# Binder mutations against a bacterial PilT domain protein

The target was a bacterial PilT domain protein.

Target sequence: MRLLLDTDALLWLLAGDPRLGAQARQEVEAAAELVVSAASLWEIAIKVSIGKLAALPGLPAVLAEAGVRRLGIEEEHLRRLESLPWHHRDPFDRLLIAQAQAEALTVLTADPAFGDYAVPARDARR

Starting binder sequence: SEAERLSSYIIRAQFELYARLVHLAQLIRRGEPWEREAEELKRDIRREIRRVAGLSPAGVRSFKRFLSLVEELVAEAERAAQ

All structures and mutational effects here were predicted by computation, not measured by experiment.

1. R12F replaced Arg12 in binder helix 1, which lay against target Glu29 and formed a salt bridge with it. With R12F, the binder was expected to bind far less tightly than the starting sequence, which remained the working design. The mutant could not be placed reliably on the target. A neutral ring cannot pair with a carboxylate, which may explain the loss.

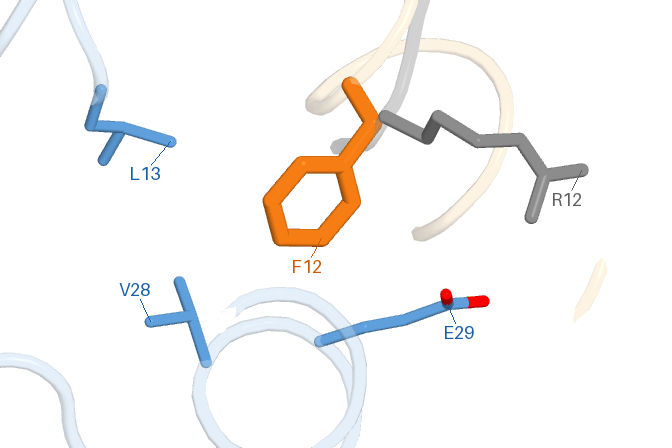
R12F near target Leu13, Val28 and Glu29, with the old side chain gray, the new one orange and target residues blue. Here and below, any dashes link polar atoms that lie close in one sampled model; the text follows the consensus of the predictions, so the two can differ.

2. R12V/L21T changed two helix 1 residues: Arg12, the partner of target Glu29, and Leu21, which rested on target Pro57. The mutant behaved in the predictions as a severely compromised binder. Its position on the target was uncertain. It gave up both a positive charge and some nonpolar surface, and their effects could not be separated.

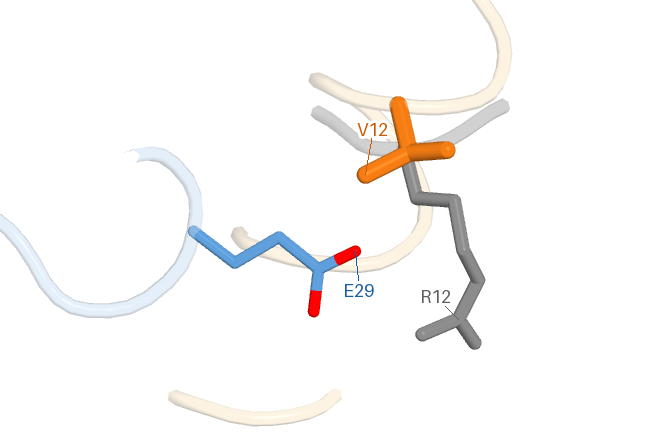
R12V beside target Glu29.

3. R12K exchanged the arginine paired with target Glu29 for another positive residue. Placed in the working design, it shifted predicted binding unfavorably. No dependable complex emerged. Charge alone was apparently insufficient, perhaps because lysine lacks arginine's reach and its flat, hydrogen-bonding guanidinium group.

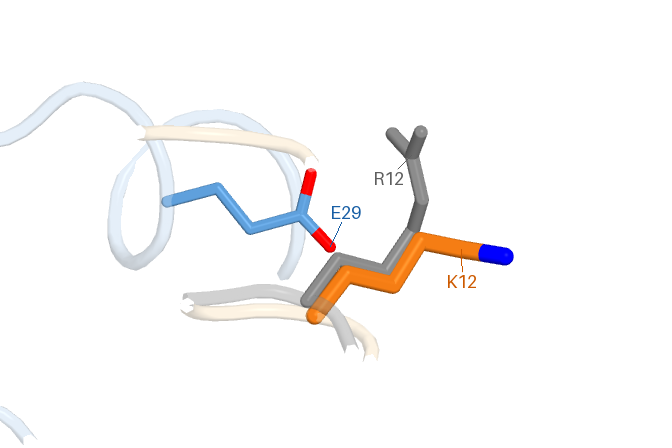
R12K beside target Glu29.

4. S8R/E35T altered Ser8 in helix 1, which grazed target Glu29 and Ala30, and Glu35 in helix 2, which had no lasting target contact. The pair probably improved binding, according to the calculations, and joined the working design. Arg8 lay against target Ala30, while Thr35 still had no steady partner. The longer side chain at position 8 may have extended the interface, but neither mutation was tested alone.

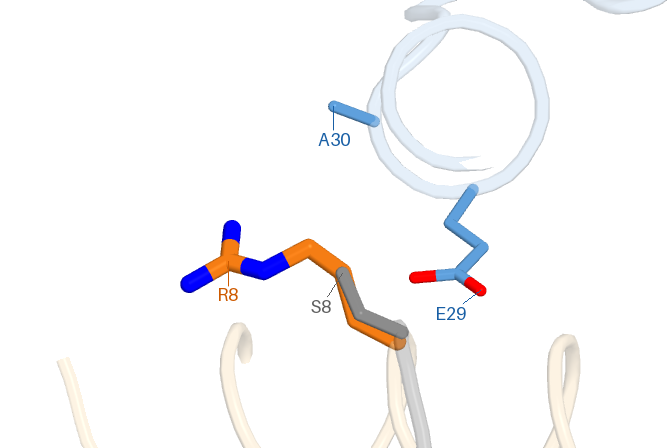
S8R with target Glu29 and Ala30.

5. R12N/S62L replaced Arg12, salt-bridged to target Glu29, and Ser62 in helix 3, which touched target Glu65. For this mutant, binding was expected to be much weaker than the working design's. Its binding geometry was unresolved. Short, neutral asparagine could not reproduce the salt bridge, a plausible cause, although the leucine may also have contributed.

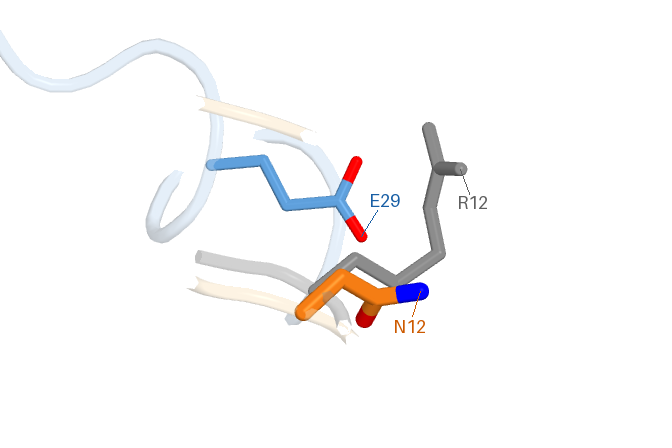
R12N beside target Glu29.

6. Y18E changed Tyr18 in helix 1, which contacted target Leu14 and Val62 and hydrogen-bonded to the backbone of target Pro57. With Y18E, the binder was expected to hold the target far less tightly. The model was too uncertain to assign new contacts. Glutamate presumably suited this nonpolar patch poorly, and when charged it cannot donate a hydrogen bond as tyrosine's hydroxyl can.

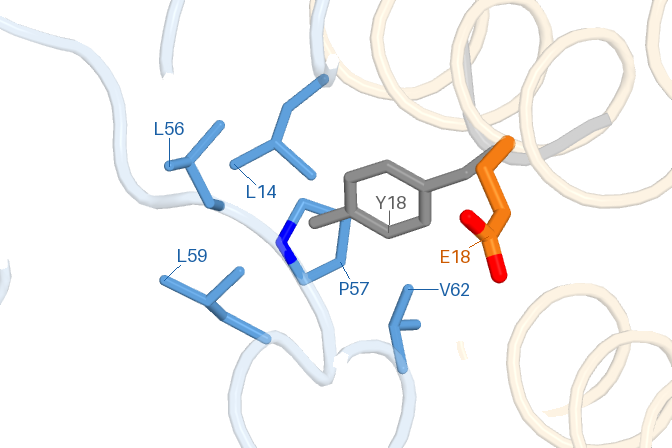
Y18E overlaid on the working design's pose, with target Leu14, Pro57 and Val62 among the surrounding residues.

7. Y18W put a larger aromatic group in place of the tyrosine that met target Leu14, Val62 and the Pro57 backbone. The mutant was modelled as a greatly impaired binder. It had no well-defined bound arrangement. Aromatic character seemed insufficient, possibly because the indole has a different outline and holds its hydrogen-bond donor elsewhere.

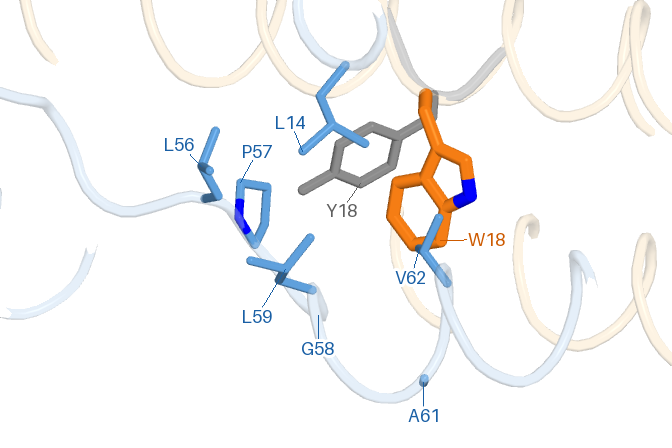
Y18W overlaid on the working design's pose, amid target residues including Leu14, Pro57 and Val62.

8. Q14K replaced Gln14 in helix 1, which hydrogen-bonded to the backbone of target Glu65 and leaned on target Ala66. Introduced into the working design, it shifted computed binding sharply for the worse. Lys14 kept the backbone bond but rested on target Glu65 instead of Ala66, and binder Arg65 gained a salt bridge to that glutamate. The altered packing, or the cost of partly burying a charge, may have outweighed the new ion pair.

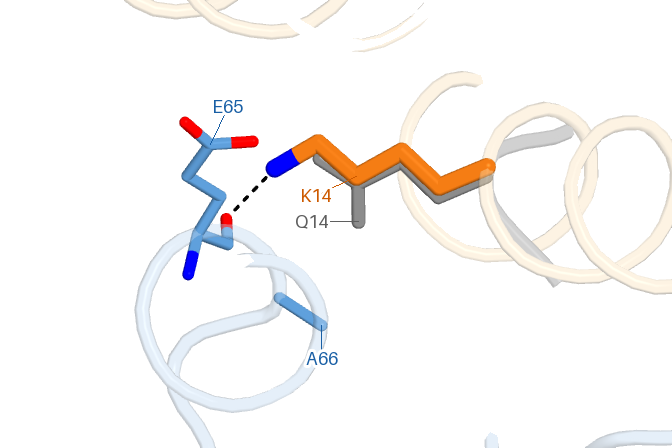
Q14K with target Glu65 and Ala66.

9. V22I added a carbon to Val22 in helix 1, which lightly brushed target Leu14 and Leu56. The mutation was predicted to impair binding severely. Ile22 made fuller contact with both leucines, but binder Arg8 lost its packing against target Ala30, as did binder Arg65 against target Glu65. The added bulk may have nudged the binder out of position elsewhere.

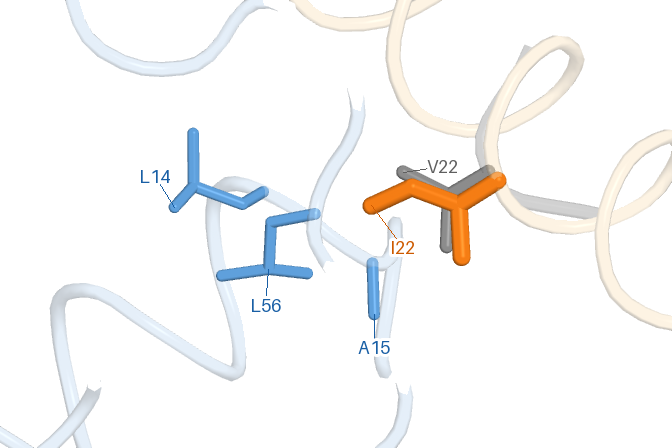
V22I with target Leu14, Ala15 and Leu56.

10. R12K again substituted lysine for the arginine paired with target Glu29, now in the presence of S8R/E35T. For this mutant, expected binding was far weaker than the working design's. No trustworthy placement was found. The nearby binder Arg8 apparently could not stand in for Arg12.

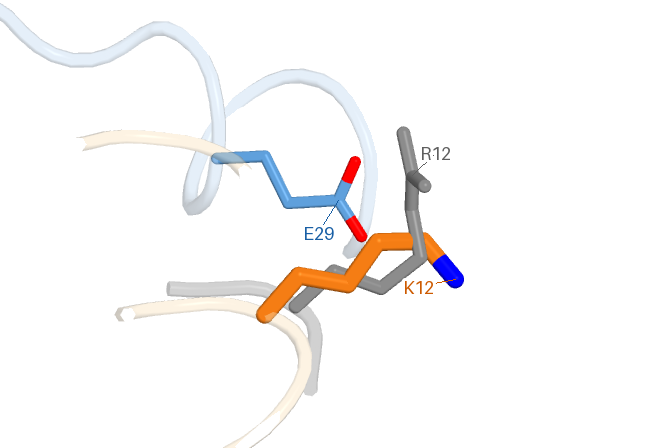
R12K next to target Glu29.

11. Y18I placed a branched aliphatic side chain where tyrosine had touched target Leu14 and Val62 and bonded to the Pro57 backbone. With Y18I, the binder was expected to bind much less tightly. How it would sit on the target remained unclear. Taken with the glutamate and tryptophan mutants, this suggested that the site depended on tyrosine's combination of ring shape and hydroxyl.

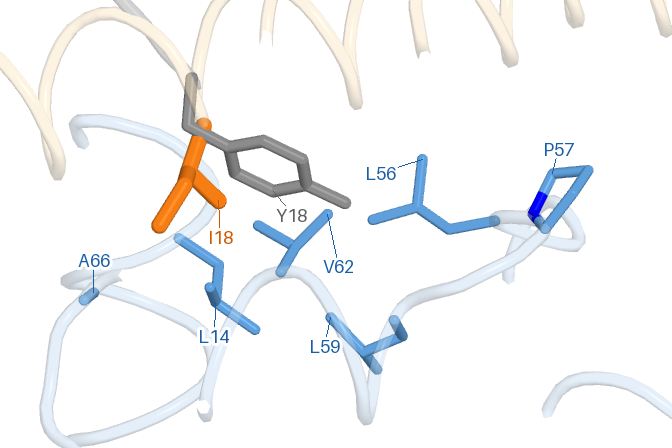
Y18I among target residues including Leu14, Pro57 and Val62.

12. S62A removed the hydroxyl from Ser62 in helix 3, which sat against target Glu65. The mutant behaved computationally as an improved binder and became the working design. Ala62 touched the same glutamate, so the contacts did not explain the gain. Alanine's greater helix propensity, or having one less polar group to desolvate, could have helped.

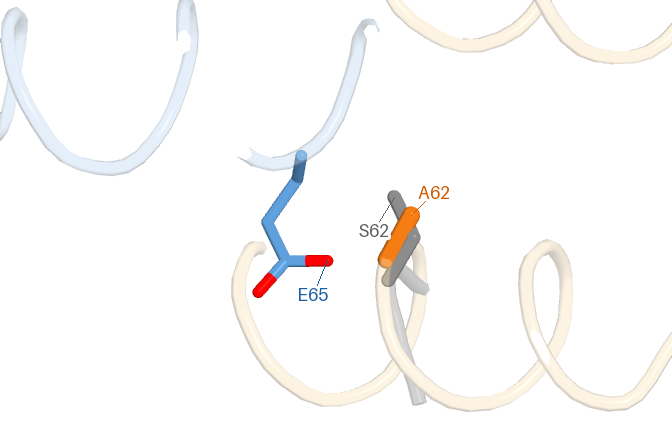
S62A beside target Glu65.

13. A62Y/F66Y introduced tyrosines into helix 3 at Ala62, which touched target Glu65, and Phe66, which touched target Val62. Placed in the working design, the pair caused a large unfavorable shift in predicted binding. Both residues kept their partners, and Tyr62 added a hydrogen bond to the backbone of target Glu65, so the contacts offered no clear cause. Crowding at position 62 or a buried hydroxyl at 66 were both possible.

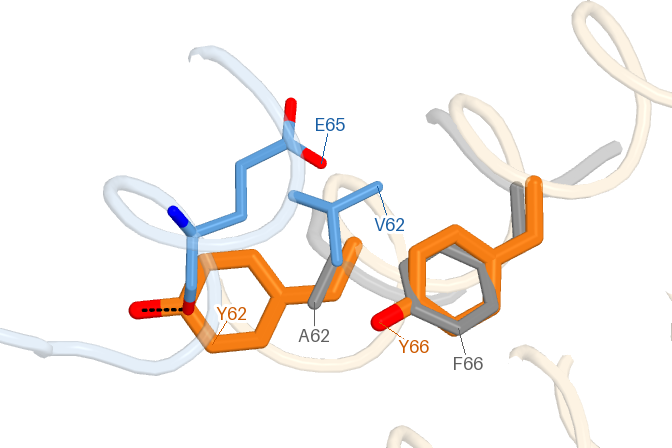
A62Y/F66Y with target Val62 and Glu65.

14. A19V enlarged Ala19 in helix 1, which sat against target Ala15. By the calculations, it probably impaired binding greatly. The complex could not be modelled with confidence. Two facing alanines allow a close approach, and branched valine may have been too large for that space.

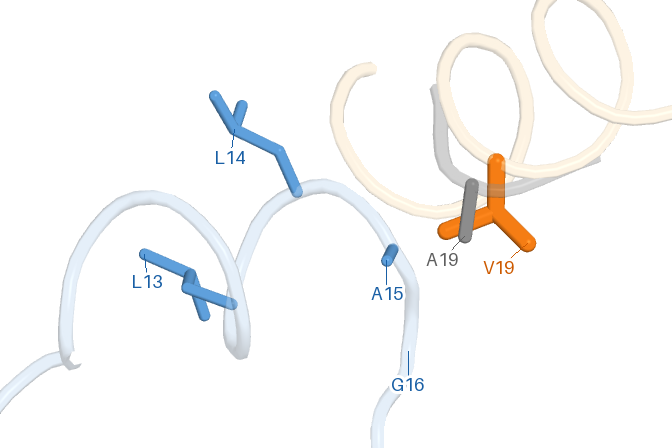
A19V with target Leu13, Leu14, Ala15 and Gly16.

15. R29I replaced binder Arg29 in helix 1, which only skimmed target Ala54 and Ala55. For this mutant, binding was expected to fall far below the working design's. No reliable bound structure was obtained, and the faint original contacts did not account for so large an effect. A nonpolar, beta-branched residue may have been ill suited to this helical position at the rim of the interface.

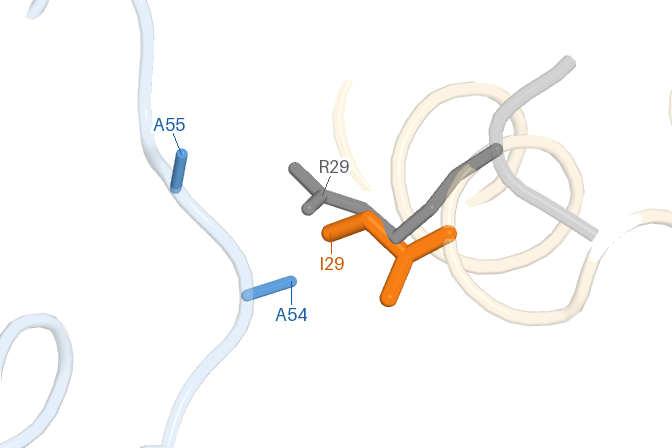
R29I with target Ala54 and Ala55.

16. V22A shortened the helix 1 valine that brushed target Leu14 and Leu56. With V22A, the binder was expected to bind far more loosely. Ala22 made only glancing contact with target Pro57 and may have left a gap beside the leucines. Since isoleucine had also fared badly, the position appeared to tolerate a narrow range of sizes.

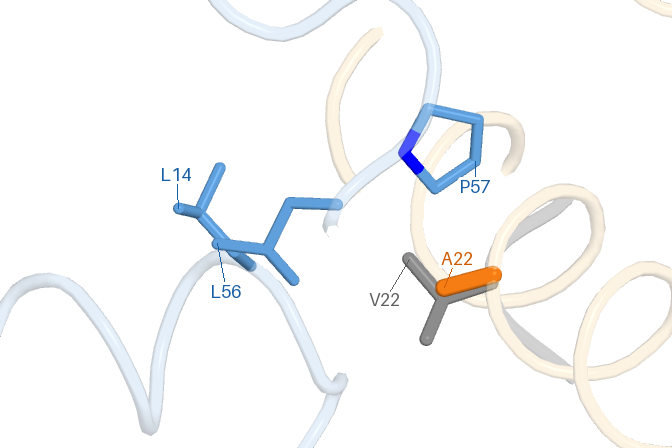
V22A with target Leu14, Leu56 and Pro57.

17. R29E reversed the charge of binder Arg29, in marginal contact with target Ala54 and Ala55. The mutant behaved in the predictions as roughly equivalent to the working design, which kept its arginine. The glutamate just reached target Ala54. Positive charge therefore seemed dispensable here, and isoleucine's penalty more likely reflected its shape or hydrophobicity.

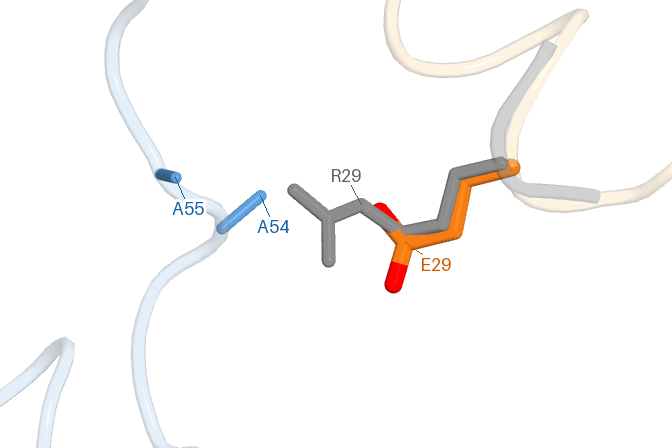
R29E with target Ala54 and Ala55.

18. F66L substituted leucine for Phe66 in helix 3, whose side chain lay against target Val62. Placed in the working design, it shifted predicted binding favorably and was retained. Leu66 scarcely met that valine. Elsewhere, binder Ile11 gained contact with target Ala66, while binder Phe15 and Leu21 lost their packing against target Leu34 and Pro57, respectively. The smaller residue may have let the helices settle differently, although the contacts alone did not explain the improvement.

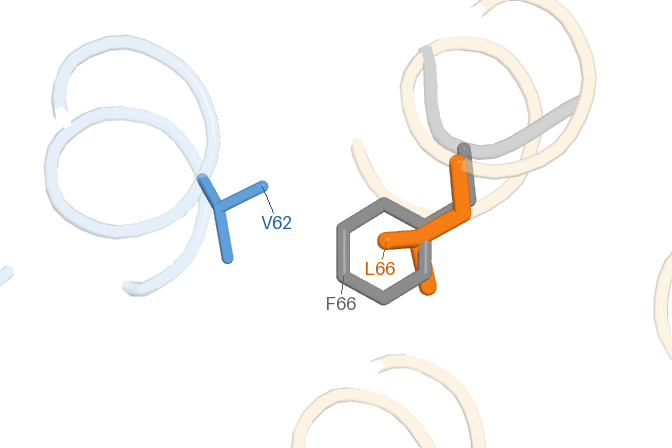
F66L beside target Val62.

The best design overall carried S8R/E35T/S62A/F66L. It was predicted to bind far better than the starting sequence, and its interface was modelled with confidence.

Final binder sequence: SEAERLSRYIIRAQFELYARLVHLAQLIRRGEPWTREAEELKRDIRREIRRVAGLSPAGVRAFKRLLSLVEELVAEAERAAQ

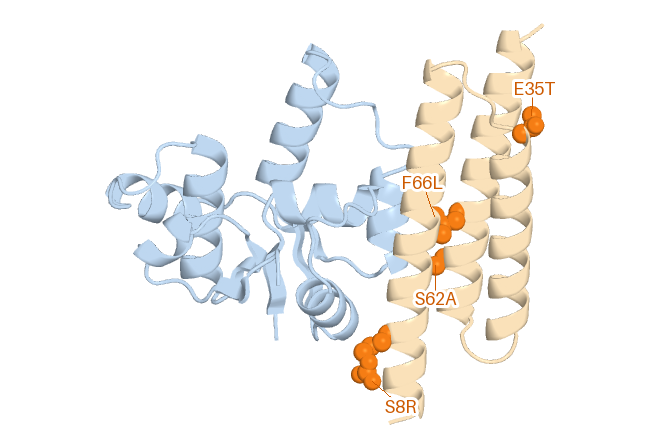
The whole final complex, with the target pale blue, the binder pale orange and side chains that differ from the start shown as orange spheres.

The predictions favored a binder whose helix 1 carried most of the interface on a largely nonpolar face. Phe15 covered target Leu13, Leu14 and Ala66, and Ile11 met target Glu29 and Ala66, though neither was varied. Tyr18 lay against target Leu14, Pro57 and Val62 and hydrogen-bonded to the Pro57 backbone, and acidic, aliphatic and larger aromatic replacements all fared badly. Size appeared decisive nearby, with alanine preferred at position 19, opposite target Ala15, and valine at 22, opposite target Leu56.

Among polar positions, the predictions favored arginine at 12, facing target Glu29, and glutamine at 14, facing target Ala66. Lysine replaced neither successfully, although the final model showed only packing at these positions, without the earlier salt bridge and hydrogen bond. Arginine at 8, reaching target Glu29 and Ala30, was favored together with threonine at 35. Binder position 29 accepted a long side chain of either charge, but not isoleucine.

On helix 3, where Arg65 met target Ala61 and Glu65 and Leu69 met target Gly58, the predictions favored alanine at 62 and leucine at 66 and disfavored a pair of tyrosines there. They also argued against adding bulk or charge merely to gain a contact, since several mutants that made new interactions were expected to bind much more weakly.